Scientist: The target is a bacterial HTH arsR-type domain-containing protein.
Target sequence: MNAEQQIEKNIIDSTSEFFKILADNTRLHIINLLLDREMFVNDIANALNMTNSSISHQLKKMKDNDVVKSRKDGKEVYYSLNDDHVKSIFLTTIDHIKHSQEGK
Starting minibinder, 90 residues: DEEVLRAFAALVRELARRRRSARPGIYFEVNRLGVAYLVRRDRRGRERVVLAAQMNITYDPATDEVRFREEDETVRQNARRFIEAARRLD
Both the structures and the effects of each mutation here are computed, inferred from how a structure prediction model rates the interface, and none are measured. The first mutant has three mutations: N to Q at position 31 in strand 1, R to F at position 32 in the loop after it, and V to H at position 50 in strand 3. How does it fare?

Colleague: Predicted affinity decreases sharply, so the starting design stays the incumbent. There, the binder's N31 hydrogen-bonds to the target's N32, R32 lies against the target's L91, and V50 only grazes D43. The model can't place the mutant with confidence, so there are no new contacts to read. Q keeps the amide of N on a longer chain, which may not fit the same hydrogen bonds, but the three mutations can't be separated.

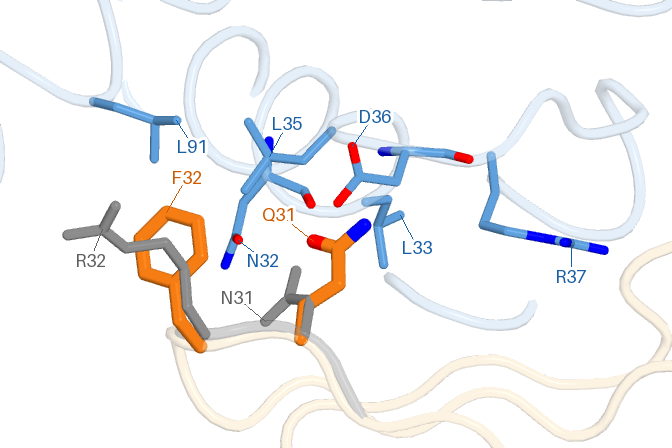
Close-up of N to Q at position 31 and R to F at position 32, laid onto the earlier design's pose, with old side chains gray, new ones orange, and the target's N32, L33, L35, D36, R37 and L91 blue. Dashes in these pictures mark polar contacts in a single prediction; the text counts only contacts that most of the models share.

Scientist: The next mutant combines R to Q at position 19 in helix 1, Y to V at position 37 in strand 2, and V to F at position 49 in strand 3. What happens?

Colleague: Again there is a large decrease in predicted affinity, and the incumbent is unchanged. In it, the side chain of the binder's Y37 hydrogen-bonds to the backbone of the target's L33 and rests against L33 and R37. V49 touches the target's R37 and M39, while R19 sits near R37, positive beside positive. The mutant has no trustworthy placement. One likely cost is that V can't make the hydrogen bond Y37 makes, though the other two mutations may matter as much.

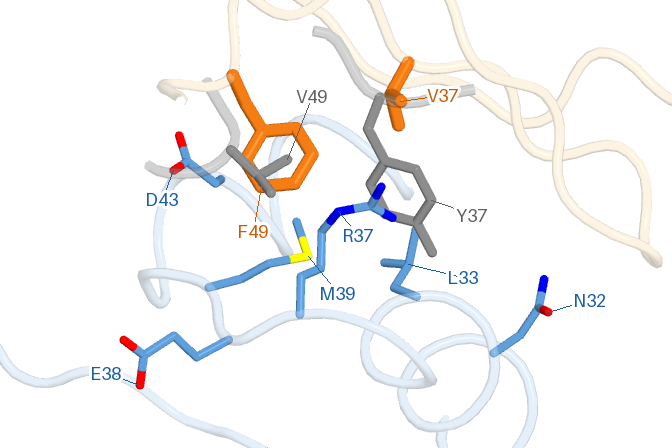
Close-up of Y to V at position 37 and V to F at position 49, with the target's N32, L33, R37, E38, M39 and D43.

Scientist: Now R to A at position 19, N to L at position 31, and R to S at position 81 in helix 2, all together.

Colleague: This mutant falls far behind the incumbent in predicted affinity and is dropped. The incumbent's N31 hydrogen-bonds to the target's N32, and the side chain of R81 does so to the backbone of N46. R19 is the residue near the target's R37. The model finds no reliable arrangement for the mutant. L can't hydrogen-bond through its side chain, and S is much shorter than R, so both polar links are probably lost, but nothing here isolates either one.

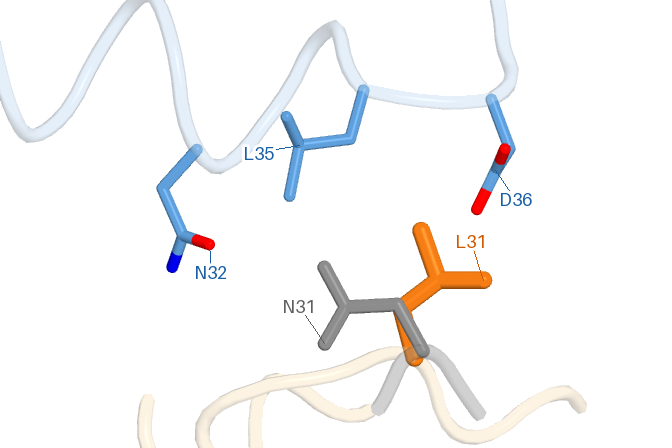
Close-up of N to L at position 31, with the target's N32, L35 and D36.

Scientist: Next is a single mutation in the loop between strands 1 and 2: L to H at position 33.

Colleague: Predicted affinity decreases, and the incumbent holds. L33 nestles among the target's N32, L35, F90 and I94. H33 hydrogen-bonds to N32 and touches L35 and L91 instead. Nearby, the binder's R32 gains a salt bridge with D36 but comes close to K87, and N31 loses a hydrogen bond to N32. This mix of gains and losses doesn't settle the matter; perhaps a polar ring suits such greasy surroundings poorly.

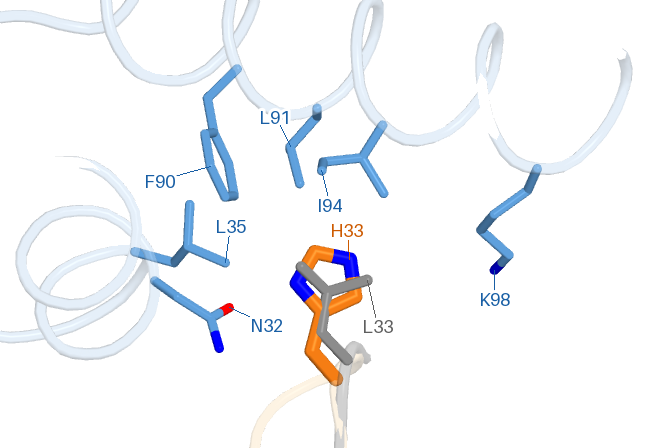
Close-up of L to H at position 33, with the target's N32, L35, F90, L91, I94 and K98.

Scientist: What about V to T at position 75, in helix 2?

Colleague: Predicted affinity stays about the same, so the mutation isn't carried forward. Neither V75 nor T75 has a steady contact with the target, which probably explains the small effect. Elsewhere, the binder's Q54 picks up a hydrogen bond to the target's N32, while E29 no longer rests against R37.

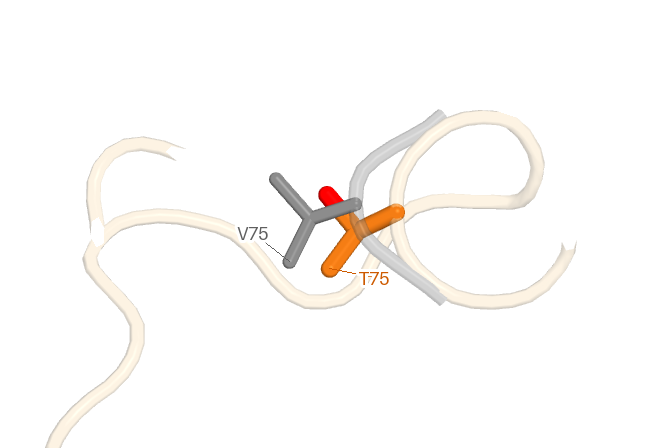
Close-up of V to T at position 75, with no target residue near enough to be drawn.

Scientist: Back to the loop, with R to Y at position 32 on its own.

Colleague: There is no real change in predicted affinity, and the incumbent remains. R32 lies against the target's L91. Y32 does too, and adds a hydrogen bond to D95. Meanwhile, the binder's R69 ends up near the target's K98, two positive charges together. The aromatic ring seems able to stand in for the long arginine chain against L91, which may be why little is gained or lost.

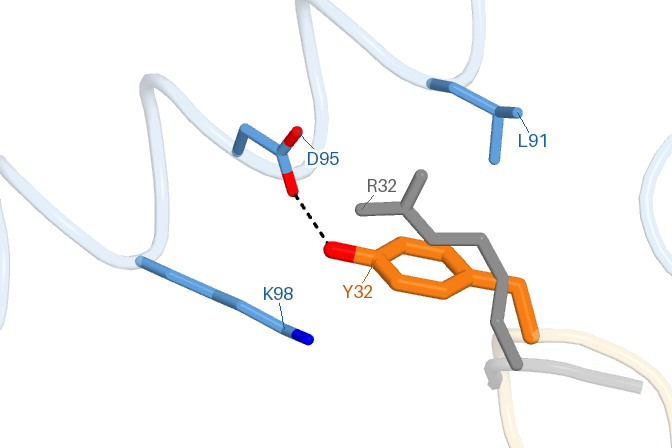
Close-up of R to Y at position 32, with the target's L91, D95 and K98.

Scientist: And L to G at position 33, which removes the side chain altogether?

Colleague: Predicted affinity increases, and this mutant becomes the incumbent. G33 only skims the target's N32 and L35, where L33 also reached F90 and I94. Its neighbours shift: N31 now rests against L35 and D36, and the backbone of R32 hydrogen-bonds to D36. In exchange, N31 loses a hydrogen bond to N32, Y37 its contact with L33, and E29 its packing against R37. A plausible reading is that removing the bulk lets the rest of the loop settle closer to the target.

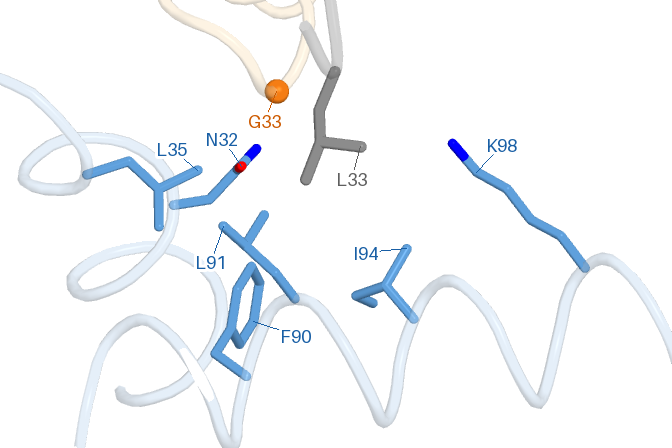
Close-up of L to G at position 33, with the target's N32, L35, F90, L91, I94 and K98.

Scientist: With G33 in place, the next mutation is R to A at position 32.

Colleague: Predicted affinity increases once more, and A32 joins G33 in the incumbent. R32 had a salt bridge with the target's D36, contact with D36 and L91, and an uncomfortable position near K87. A32 keeps only the backbone hydrogen bond to D36. The contact list alone would not suggest a gain; relief from the like charge at K87 may be part of it.

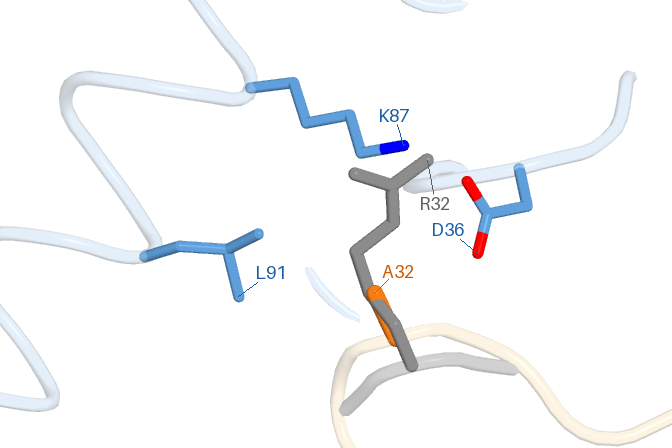
Close-up of R to A at position 32, with the target's D36, K87 and L91.

Scientist: How about a charge reversal, E to R at position 71, in a loop?

Colleague: Predicted affinity is essentially unchanged, and the incumbent stays. Neither side chain has a steady contact with the target, so the reversal probably has little to act on. The one new contact is distant: the binder's Q54 hydrogen-bonds to the target's N32.

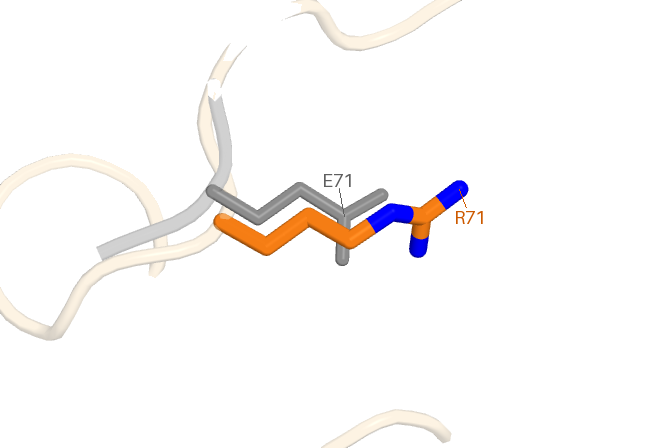
Close-up of E to R at position 71, with no target residue near enough to be drawn.

Scientist: Then V to P at position 39, in strand 2.

Colleague: Predicted affinity decreases greatly, and the incumbent is kept. V39 rests against the target's R37, and P39 hardly reaches it. The lost contact is modest, so the larger problem is probably the strand itself: proline has no backbone N-H to offer, and strands rely on those to pair.

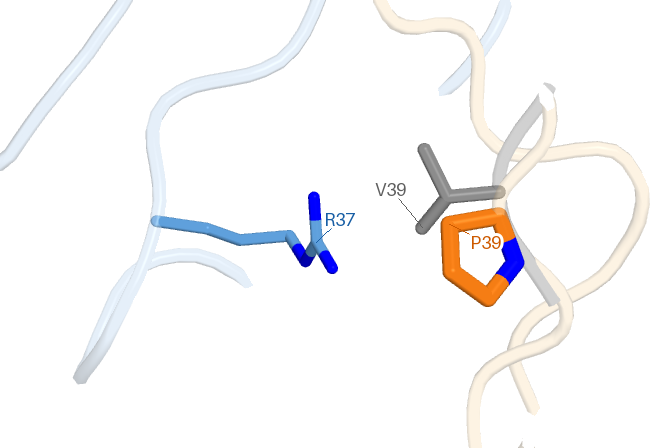
Close-up of V to P at position 39, with the target's R37.

Scientist: Another triple: E to R at position 29 in strand 1, with E to D at position 47 and R to L at position 48, both in strand 3.

Colleague: The result is a steep decrease in predicted affinity, with no change of incumbent. In the incumbent, E29 and E47 both form salt bridges with the target's R37, and the backbone of E47 hydrogen-bonds to Y78. R48 has a salt bridge with D43 and lies against F40 and D43. The mutant's pose is too uncertain to interpret. R at position 29 would probably repel the target's R37, but the share of each mutation stays unknown.

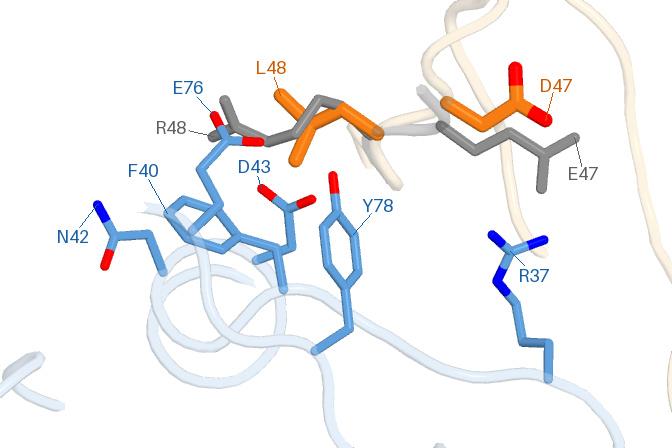
Close-up of E to D at position 47 and R to L at position 48, laid onto the earlier design's pose, with the target's R37, F40, N42, D43, E76 and Y78.

Scientist: Position 37 returns, this time alone: Y to R.

Colleague: Predicted affinity decreases, so Y37 stays in the incumbent. Its side chain hydrogen-bonds to the backbone of the target's L33 and rests against R37. The new arginine does both and adds a hydrogen bond to the backbone of L35, but it brings a positive charge up to the target's R37. That repulsion is a likely cost. There are also losses in the loop, where N31 no longer touches D36 and A32 gives up its backbone hydrogen bond to D36.

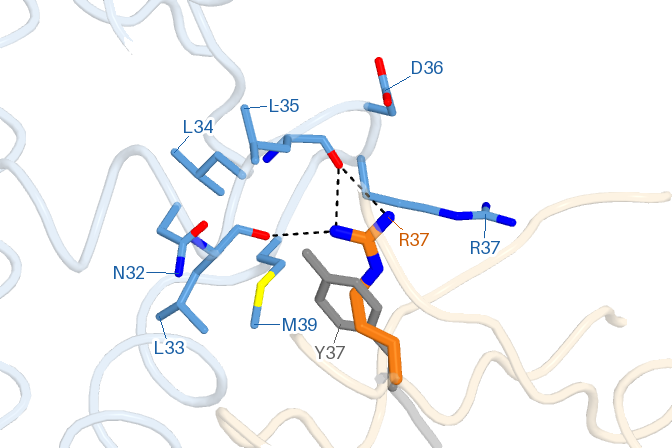
Close-up of Y to R at position 37, with the target's N32, L33, L34, L35, D36, R37 and M39.

Scientist: And the opposite charge at the same place, Y to D at position 37?

Colleague: That brings a large decrease in predicted affinity, and the incumbent stands. D37 does form a salt bridge with the target's R37, but the hydrogen bond to the backbone of L33 is gone, as is the ring's contact with R37. The backbone of E47 also loses its hydrogen bond to Y78. Presumably D is too small to replace what the tyrosine ring and hydroxyl supply together.

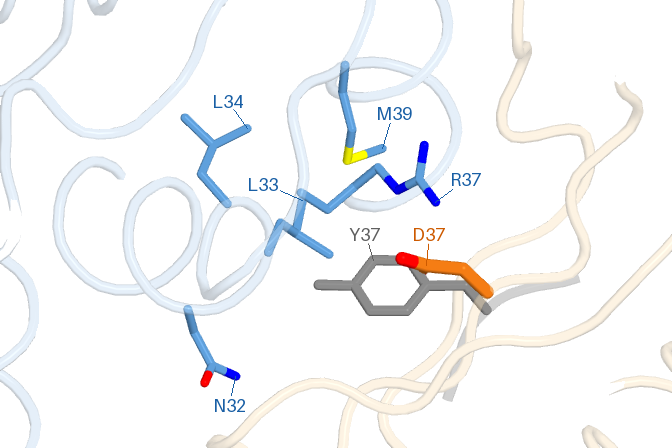
Close-up of Y to D at position 37, with the target's N32, L33, L34, R37 and M39.

Scientist: Strand 3 next, with three neighbours changed: R to M at position 46, E to F at position 47, and R to Y at position 48.

Colleague: Predicted affinity drops heavily, and the mutant is set aside. In the incumbent, R46 forms salt bridges with the target's D73 and E76, E47 with R37, and R48 with D43. No dependable pose emerges for the mutant. All three replacements are uncharged, so those salt bridges can't form, which probably hurts, although the mutations can't be told apart.

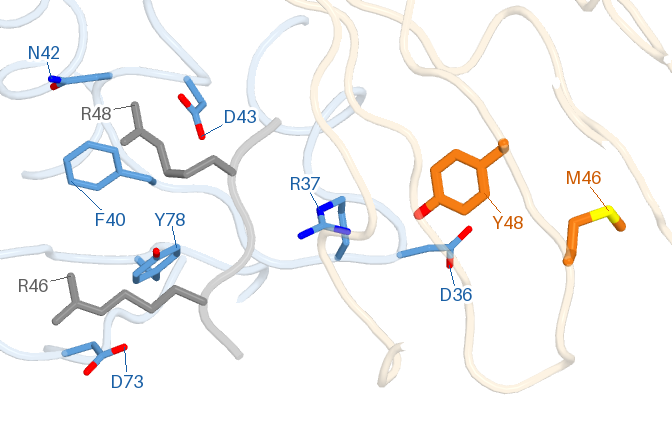
Close-up of R to M at position 46 and R to Y at position 48, laid onto the earlier design's pose, with the target's D36, R37, F40, N42, D43, D73 and Y78.

Scientist: Next, Y to F at position 27 in strand 1, with L to A at position 51 and Q to E at position 54, both in strand 3.

Colleague: Predicted affinity increases, and all three mutations enter the incumbent. Q54 merely brushed the target's N32, whereas E54 hydrogen-bonds to both H29 and N32 and rests against H29. F27 just grazes R37, and position 51 has no steady contact before or after. The binder's Y37 regains its contact with L33 and adds a hydrogen bond to the backbone of D36, while R48 no longer touches F40 or D43. An acid beside a histidine is a sensible match, so E54 may contribute, but no mutant tests it alone.

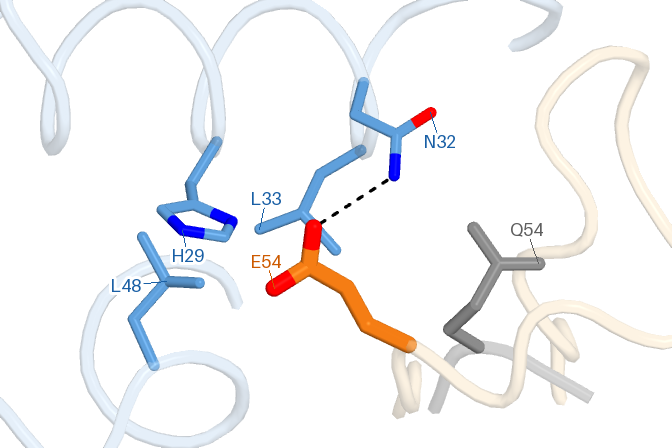
Close-up of Q to E at position 54, with the target's H29, N32, L33 and L48.

Scientist: On that background, what does A to Q at position 52 in strand 3 do?

Colleague: Predicted affinity decreases by a wide margin, and A52 is retained. A52 sits against the target's M39; Q52 touches A47 instead. Y37 loses its hydrogen bonds to the backbone of D36 and R37, and R48 loses one to Y78. The longer, polar side chain is probably too large for this spot.

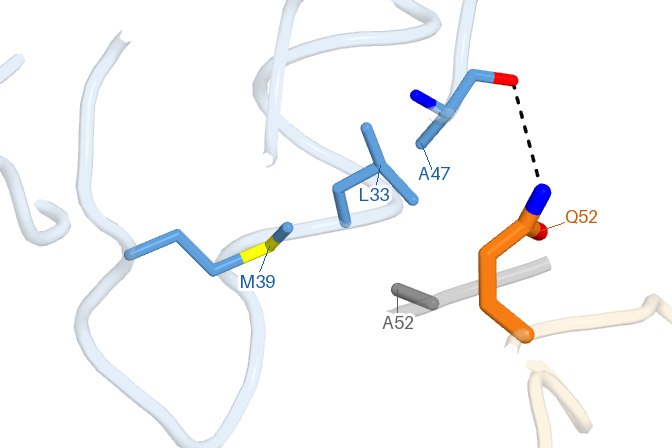
Close-up of A to Q at position 52, with the target's L33, M39 and A47.

Scientist: And V to T at position 49, also in strand 3?

Colleague: Predicted affinity decreases strongly, so V49 remains in the incumbent. T49 still touches the target's R37 and M39, as V49 does, and even adds a hydrogen bond to R37. Elsewhere, E29 loses its packing against R37 and N31 its contact with D36. These shifts hardly account for so large a drop; a polar hydroxyl in place of a greasy methyl may suit M39 less well.

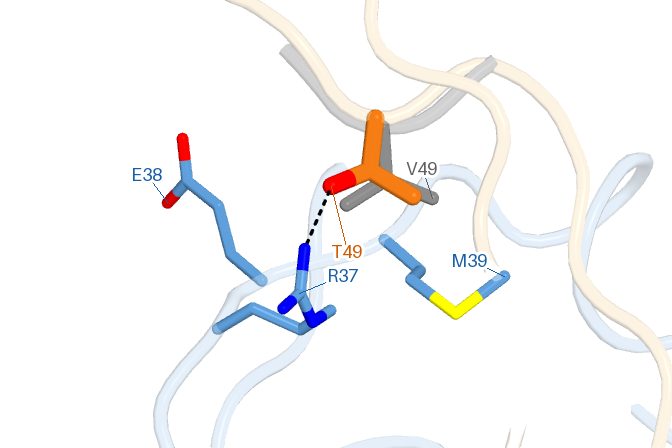
Close-up of V to T at position 49, with the target's R37, E38 and M39.

Scientist: Which design is best overall, then, and how does it compare with the start?

Colleague: It is the incumbent carrying F27, A32, G33, A51 and E54, and its predicted affinity is far higher than that of the starting design.
Best design: DEEVLRAFAALVRELARRRRSARPGIFFEVNAGGVAYLVRRDRRGRERVVAAAEMNITYDPATDEVRFREEDETVRQNARRFIEAARRLD

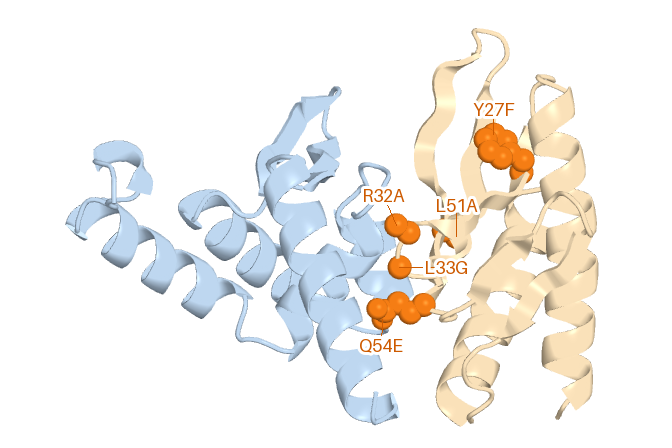
The whole final complex, with the target pale blue, the binder pale orange, and the side chains that differ from the start shown as orange spheres.

Scientist: So what does this target want from a binder?

Colleague: The predictions favor a binder built around the target's R37. Y37 is the best supported position: R and D each do worse there alone, so it seems to need an aromatic ring with a hydroxyl, not just a charge. E29 and E47 supply acids to R37, and keeping them looks wise, though they were only changed in groups. Beside them, position 49 favors V over the polar T, position 52 favors a small A over Q, and position 39 should avoid proline.

In the loop facing N32 to D36, less is more. G does better than L or H at position 33, and A improves on R at position 32 once G33 is present. N31 appears worth keeping for its hydrogen bond to N32, but Q and L were tried there only alongside other mutations. The same doubt covers R46 and R48, whose positive charges face acids on the target, and R81.

At position 54, an acid near H29 looks favorable, again without an isolated test. R19 sits near R37 with the same charge, yet its replacements came only in groups that did badly, so its role is open. Positions 71 and 75 lie away from the target, and changing them is predicted to matter little. Above all, avoid bringing new positive charge to R37, bulk to position 52, or polar groups to position 49.